A nanobody against a HigA family antitoxin, one mutation at a time

The surface this nanobody covers is a patch of helices and a short connecting loop, where aliphatic side chains and a tyrosine sit beside acidic residues and exposed backbone. It belongs to a HigA family addiction module antitoxin from Rosenbergiella epipactidis, and the sequence used here may represent just one domain of the protein.

Target sequence: MSVMRNTPHPGRYIEEERAYLDISVQELANALGVPTIEITQLIEERISLTPDMARRLANVIGSTPEMWMRLNHSHRSKRT

Starting nanobody (VHH): DVQLVESGGGLVQAGGSLRVSCAASGRTDSLGNIGWFRQAPGKEREFVAAIHWRANITYYADSVKGRFTISRDSAKNTVYLQMNSLKPEDTAVYYCAAKRRGSSGSHNSPESYAYWGQGTQVTVSS

Structure prediction before any mutation:
């Protein structure tokens, strides 16, 4: 298996998009319908992305739930 | 360097519906929010609704929640305000405004918006 399975944590992509959109963490959390701490913890790479959060992210900032979950699984997954 | 053109205003009876449009042109890549404000005679301009230019993030004044819906058609660089269950109190000139990405101020403050359309009159008869 490739060493390149070290794709960045999904939180890094969330932070890059938040900065590009020029919205606060609080505005993003409010739009996602979640507590601000959950977004902060994702950006700080302290928690993993859930399927529910993947759906919320796709609705608010774009892409698809599948893409978001693929980023998470590529980072930490052992599934074949 | 951003131009906003409103359209769709008119006369409608109470309880009716109307959709106003705001077409944006020019250097739209730098926009943050597009908002709708309204001003009735003798009153200050008040916030109605806003939508982020690139994300599905919307804001509504309490007085219009449940009756008005803001949306965007990115292919046409156009923002829509669907106004349902209209009341005579909704009578006003409706202005489209755009806020630059990164500029200070709240989505509901007219002072934070750099670009303004010329307005479209909405009149709700009883």

The structures and outcomes described here all come from computer prediction, and none has been measured. Residues are numbered sequentially along each chain, not by an antibody numbering scheme.

In the starting model, most of the contact comes from the nanobody's CDR2. Its H52 and A55 rest against target L21, its N56 meets the backbone of target N59 and V60, its I57 lies on target I23, A31 and V60, and its Y59 reaches target E27. From CDR3, R101 touches target Y20 and G102 meets target D22. Each variant carries one mutation and is compared with the current lead, the best design up to that point, which is initially the starting nanobody.

1. Y59→V, in CDR2, makes the modelled interface deteriorate sharply. The tyrosine forms a hydrogen bond with target E27, whereas the valine variant cannot be placed on the target with any confidence. Valine is much shorter and has no hydroxyl to offer a carboxylate, so the loss of that bond is a plausible cause. The starting design remains the current lead.

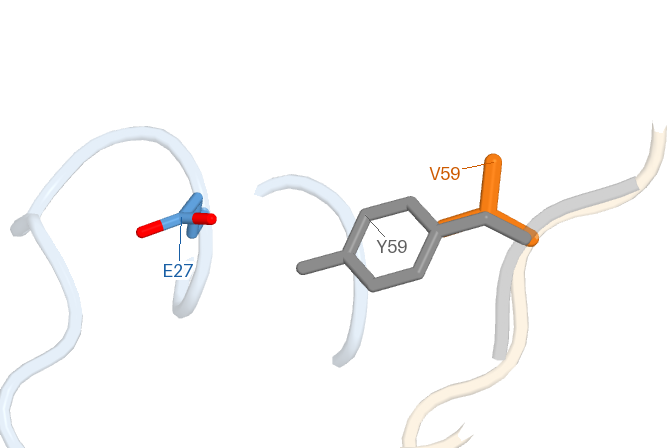
Y59→V near target E27, with the variant laid onto the earlier design's pose; in the close-ups the old side chain is gray, the new one orange and the target's residues blue. The close-ups each come from a single predicted structure, whose polar contacts are dashed; only those that persist from model to model count as bonds in the text.

2. With L31→I, in CDR1, the design ranks higher. Neither leucine nor isoleucine makes a lasting contact with the target here, so the contacts do not explain the gain. Moving the side chain's branch closer to the backbone might influence the shape of the loop, but that is conjecture. The mutation is kept, and this variant becomes the current lead.

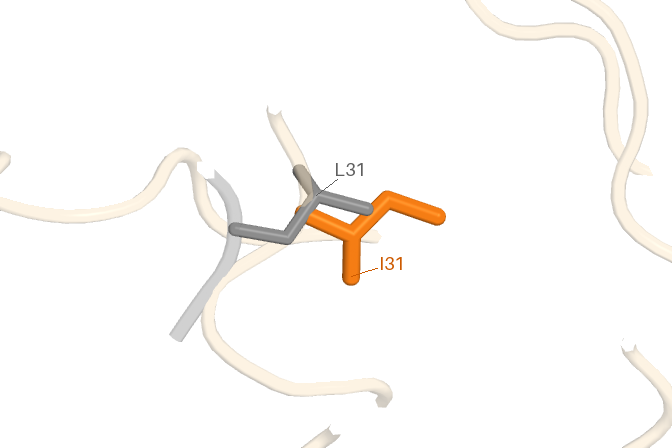
L31→I, with no target residue near enough to be drawn.

3. Y59→L ranks far below the current lead. Where tyrosine bonds to target E27, leucine leaves the model without a reliable binding arrangement. Leucine is larger than valine but just as unable to hydrogen bond through its side chain. Together, the two results suggest that aliphatic bulk cannot replace the tyrosine's ring and polar tip, and Y59 stays.

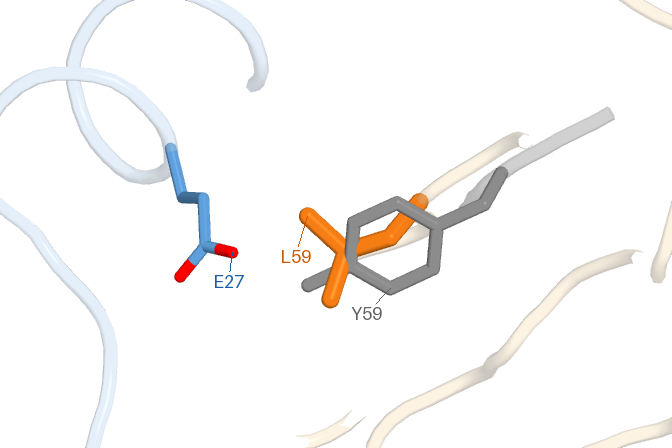
Y59→L, shown with target E27.

4. The CDR2 mutation A55→S brings a steep deterioration in the modelled interface. Alanine's methyl group sits against target L21, and with serine the prediction no longer settles on a trustworthy complex. Serine adds only a hydroxyl, but a polar group pressed against a leucine may give up its contact with water and find no partner in return. Alanine is retained.

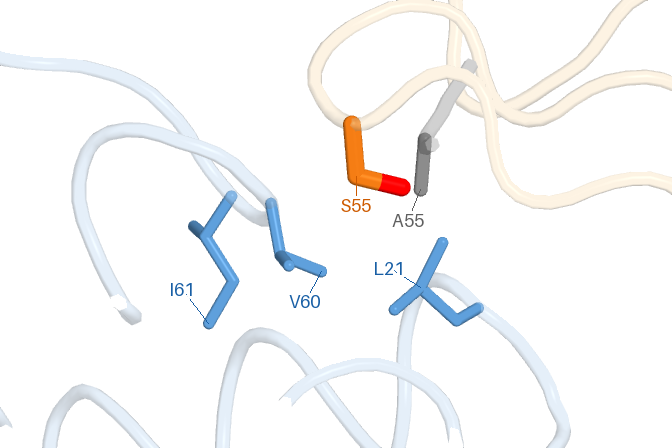
A55→S beside target L21, V60 and I61.

5. I57→V, also in CDR2, leaves the ranking essentially unchanged. Isoleucine lies across target I23, A31 and V60, while the shorter valine keeps only the contact with A31. Elsewhere, the backbone of nanobody G102 loses its hydrogen bond to target D22. These losses come at no clear cost, perhaps because valine preserves the nonpolar character of isoleucine and its branch at the beta carbon, next to the backbone. With nothing gained, the current lead keeps I57.

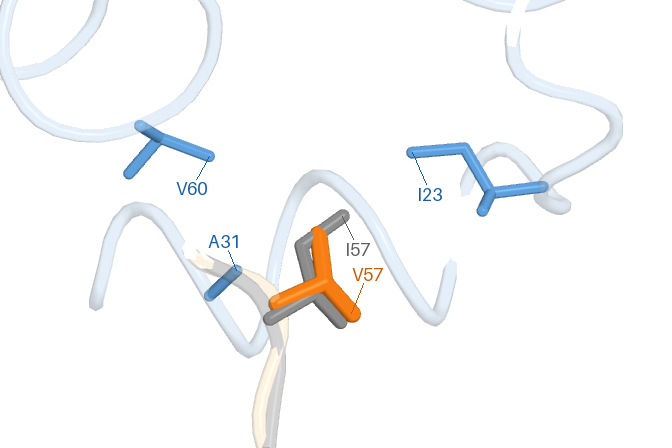
I57→V against target I23, A31 and V60.

6. After R101→W, in CDR3, the design ranks lower. In the current lead, the arginine both leans on target Y20 and hydrogen bonds to its backbone. Tryptophan keeps a bond to that backbone, but rests against target D22 instead. The exchange gives up contact with the tyrosine and removes a positive charge near an acidic residue, either of which could account for the drop. The mutation is discarded.

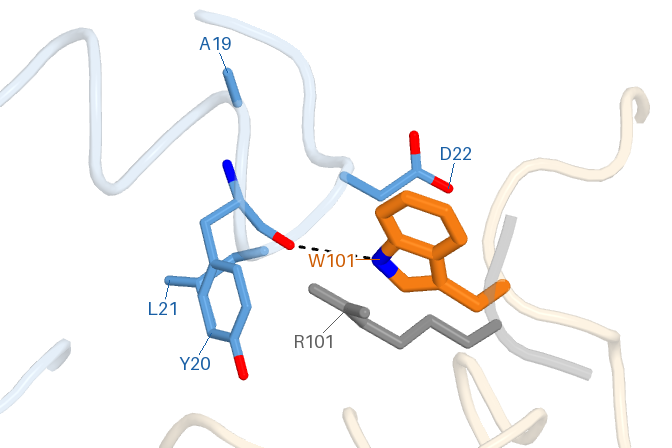
R101→W alongside target A19, Y20, L21 and D22.

7. I57→F sends the design far down the ranking. Isoleucine's fit against target I23, A31 and V60 gives way to a complex too uncertain to interpret. Phenylalanine is hydrophobic too, but its ring is broad and rigid, and it probably does not fit the space available. The current lead is unchanged.

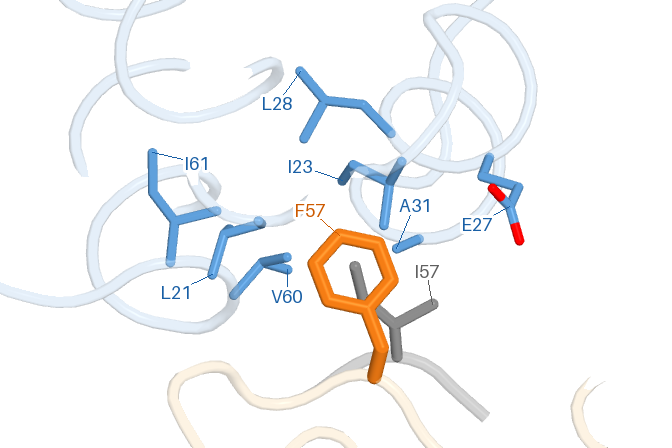
I57→F among target L21, I23, E27, L28, A31, V60 and I61.

8. For I57→S, the modelled interface deteriorates severely. No dependable docking is found once serine replaces the isoleucine that covers target I23, A31 and V60. Valine shows that some shortening is tolerated, but serine is smaller still and polar, so it likely leaves this greasy patch poorly covered. Isoleucine stays in place.

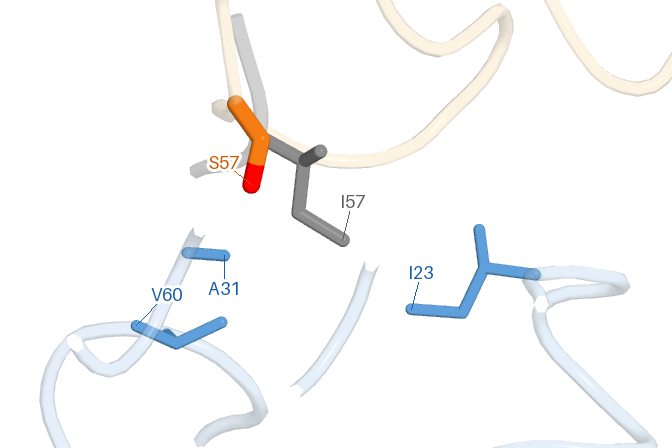
I57→S with target I23, A31 and V60.

9. Reversing the charge with R101→D lowers the design's rank. The arginine's packing and hydrogen bond at target Y20 both disappear, and the aspartate lies close to target D22, where the two negative charges should repel. Nanobody R54 picks up a hydrogen bond to the Y20 backbone, evidently without making up the difference. Both replacements tried at position 101 lose the positive charge and the packing on Y20, which suggests that one or both matter. R101 is kept.

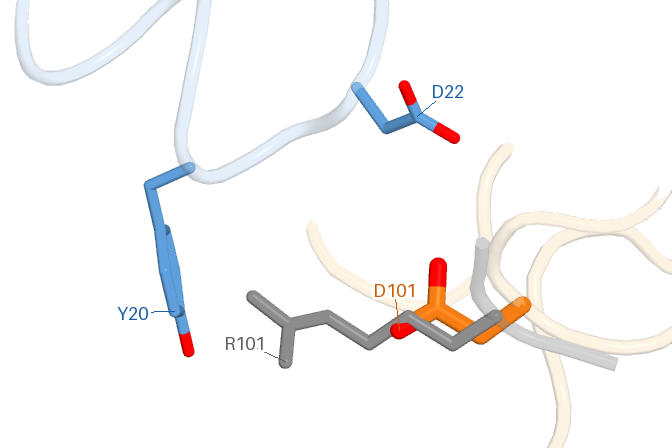
R101→D near target Y20 and D22.

10. H52→R, in CDR2, ranks much lower than the current lead. Histidine does double duty, nestling against target L21 and hydrogen bonding to its backbone, and the arginine variant yields no convincing placement. Acidic residues lie nearby, but a long, flexible side chain probably cannot reproduce what the compact ring does at close range. The histidine remains.

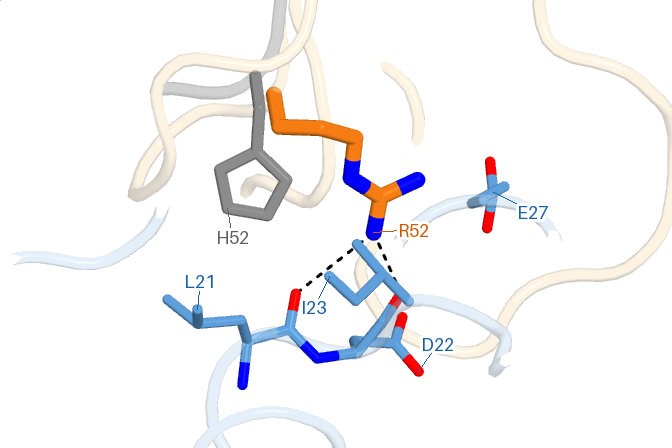
H52→R amid target L21, D22, I23 and E27.

11. With R54→F, another CDR2 mutation, the modelled interface deteriorates. The arginine only grazes target Y20 and L21, and phenylalanine keeps just a faint touch on L21. Such light contacts explain little. Arginine's charge may suit this acidic neighborhood, or a phenylalanine here may be left unfavorably exposed. The variant is set aside.

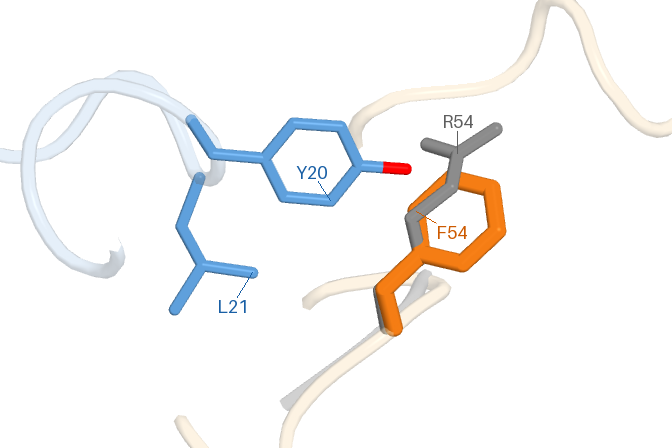
R54→F next to target Y20 and L21.

12. N56→D, in CDR2, causes a large fall in rank. Asparagine hydrogen bonds to the backbone of target N59, while its own backbone pairs with that of target V60. Aspartate preserves the pairing with V60 but loses the bond to N59. The two side chains are nearly the same shape, so the likely problem is chemical: the amide can donate a hydrogen bond to a backbone carbonyl, whereas the carboxylate cannot and also brings a negative charge. N56 is retained.

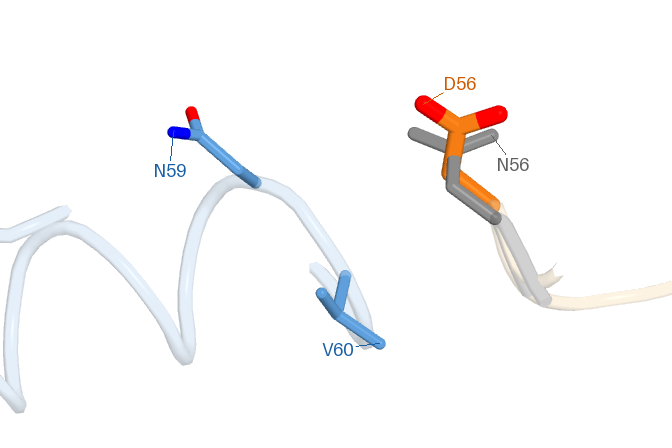
N56→D with target N59 and V60.

13. The I57→L variant ranks lower. Leucine still touches target I23 and A31, but trades isoleucine's contact with V60 for one with E27. Losing V60 is unlikely to be the whole explanation, since valine loses it too without a clear penalty. Leucine branches farther from the backbone, and the substitutions tried here fit a preference for a modest, beta-branched hydrophobic side chain. The current lead again keeps isoleucine.

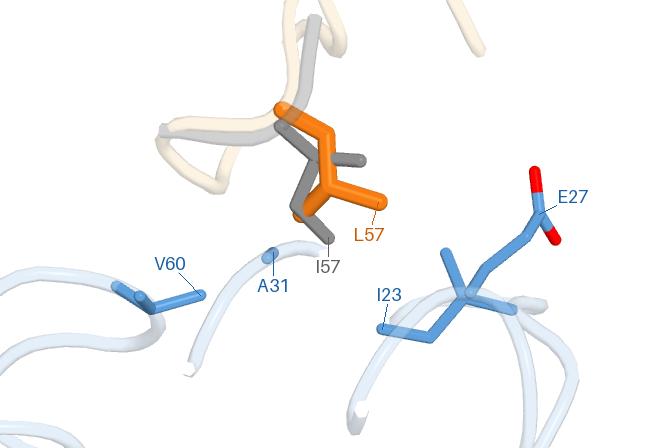
I57→L beside target I23, E27, A31 and V60.

14. G102→R, in CDR3, improves the modelled interface. Glycine reaches target D22 only through a backbone hydrogen bond, whereas arginine forms a salt bridge with it. Pairing a positive side chain with that carboxylate is a reasonable source of the gain, and it agrees with the lower rank of both variants that remove the neighboring arginine. This becomes the current lead, carrying L31→I and G102→R.

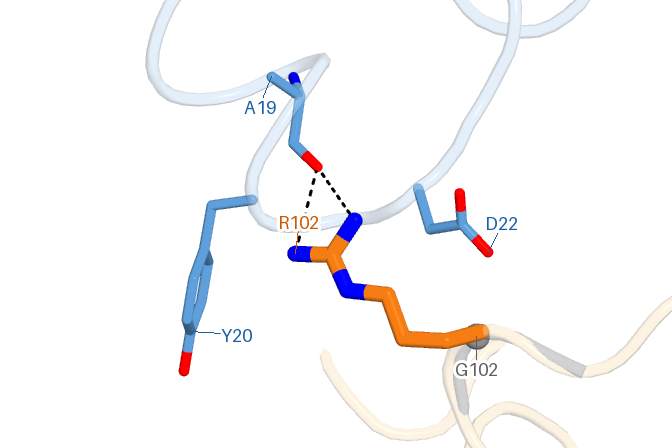
G102→R near target A19, Y20 and D22.

15. Adding G32→H, in CDR1, ranks the design higher. The glycine has no persistent contact with the target, but histidine hydrogen bonds to the backbone of target L21 and D22 and also lies against D22. The ring appears to fill unused space while supplying a polar partner for exposed backbone, drawing CDR1 into the interface. The mutation joins the other two in the current lead.

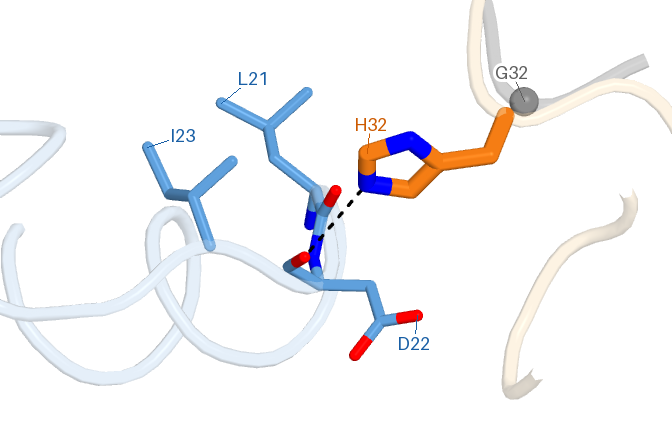
G32→H with target L21, D22 and I23.

16. N56→T makes no appreciable difference to the ranking. Like asparagine, threonine hydrogen bonds to the backbone of target N59 and maintains the backbone pairing with target V60. Its hydroxyl can act as a donor, which supports the idea that this position needs a neutral hydrogen bond donor more than it needs asparagine itself. The current lead keeps N56.

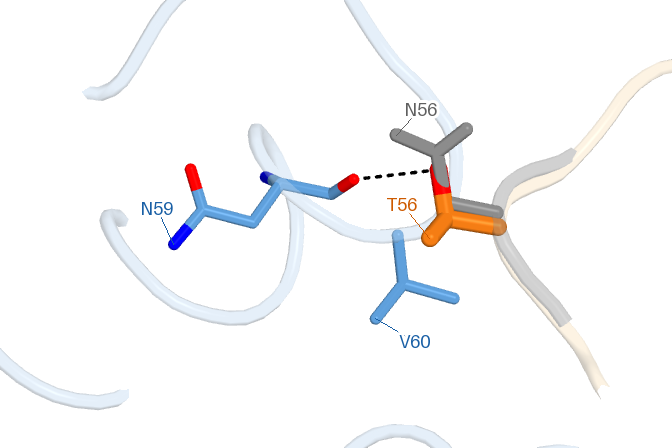
N56→T alongside target N59 and V60.

The best design overall is variant 15, which combines L31→I, G102→R and G32→H. It ranks far higher than the starting nanobody, although its predicted interface is only moderately confident.

Final nanobody: DVQLVESGGGLVQAGGSLRVSCAASGRTDSIHNIGWFRQAPGKEREFVAAIHWRANITYYADSVKGRFTISRDSAKNTVYLQMNSLKPEDTAVYYCAAKRRRSSGSHNSPESYAYWGQGTQVTVSS

In this final model, the original CDR2 contacts persist, H32 holds the backbone of target L21 and D22, R54 rests on target Y20, and R101 bonds to the Y20 backbone. R102 meets target D22 through a backbone hydrogen bond. The salt bridge seen when that arginine is introduced does not appear here, so it should not be treated as a fixed feature.

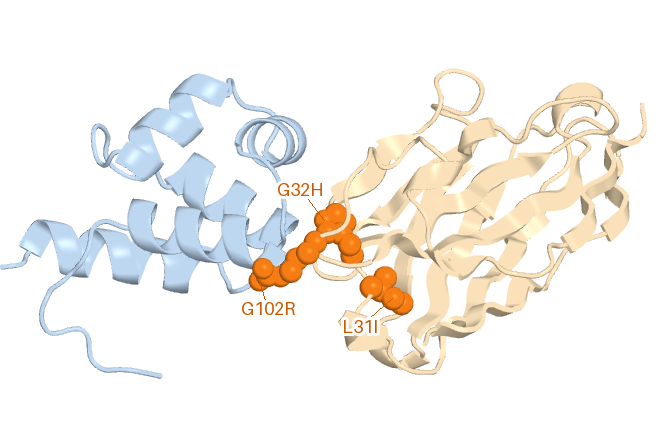
The whole final complex, with the target in pale blue, the nanobody in pale orange and the side chains that differ from the start as orange spheres.

What the predictions favor against this target is a closely fitted CDR2, supported by polar contacts from the other loops. In CDR2, they favor histidine at nanobody position 52 and a small nonpolar alanine at 55, both against target L21. Position 56 suits a neutral donor such as asparagine or threonine for the backbone of target N59. Position 57 suits isoleucine or valine at the hydrophobic patch around target A31, and position 59 suits tyrosine for target E27. Around target Y20, L21 and D22, the models prefer histidine at 32 and arginines at 54, 101 and 102. They also prefer isoleucine at 31, for reasons the contacts do not reveal.

The predictions argue most strongly against arginine at 52, serine at 55 or 57, aspartate at 56, phenylalanine at 57, and valine or leucine at 59. Leucine at 57, phenylalanine at 54, and tryptophan or aspartate at 101 carry smaller but clear predicted costs. In this run, the modelled interface improves when the CDR2 contacts are left intact, including where a glycine beside the target's acidic loop gives way to a side chain able to engage it.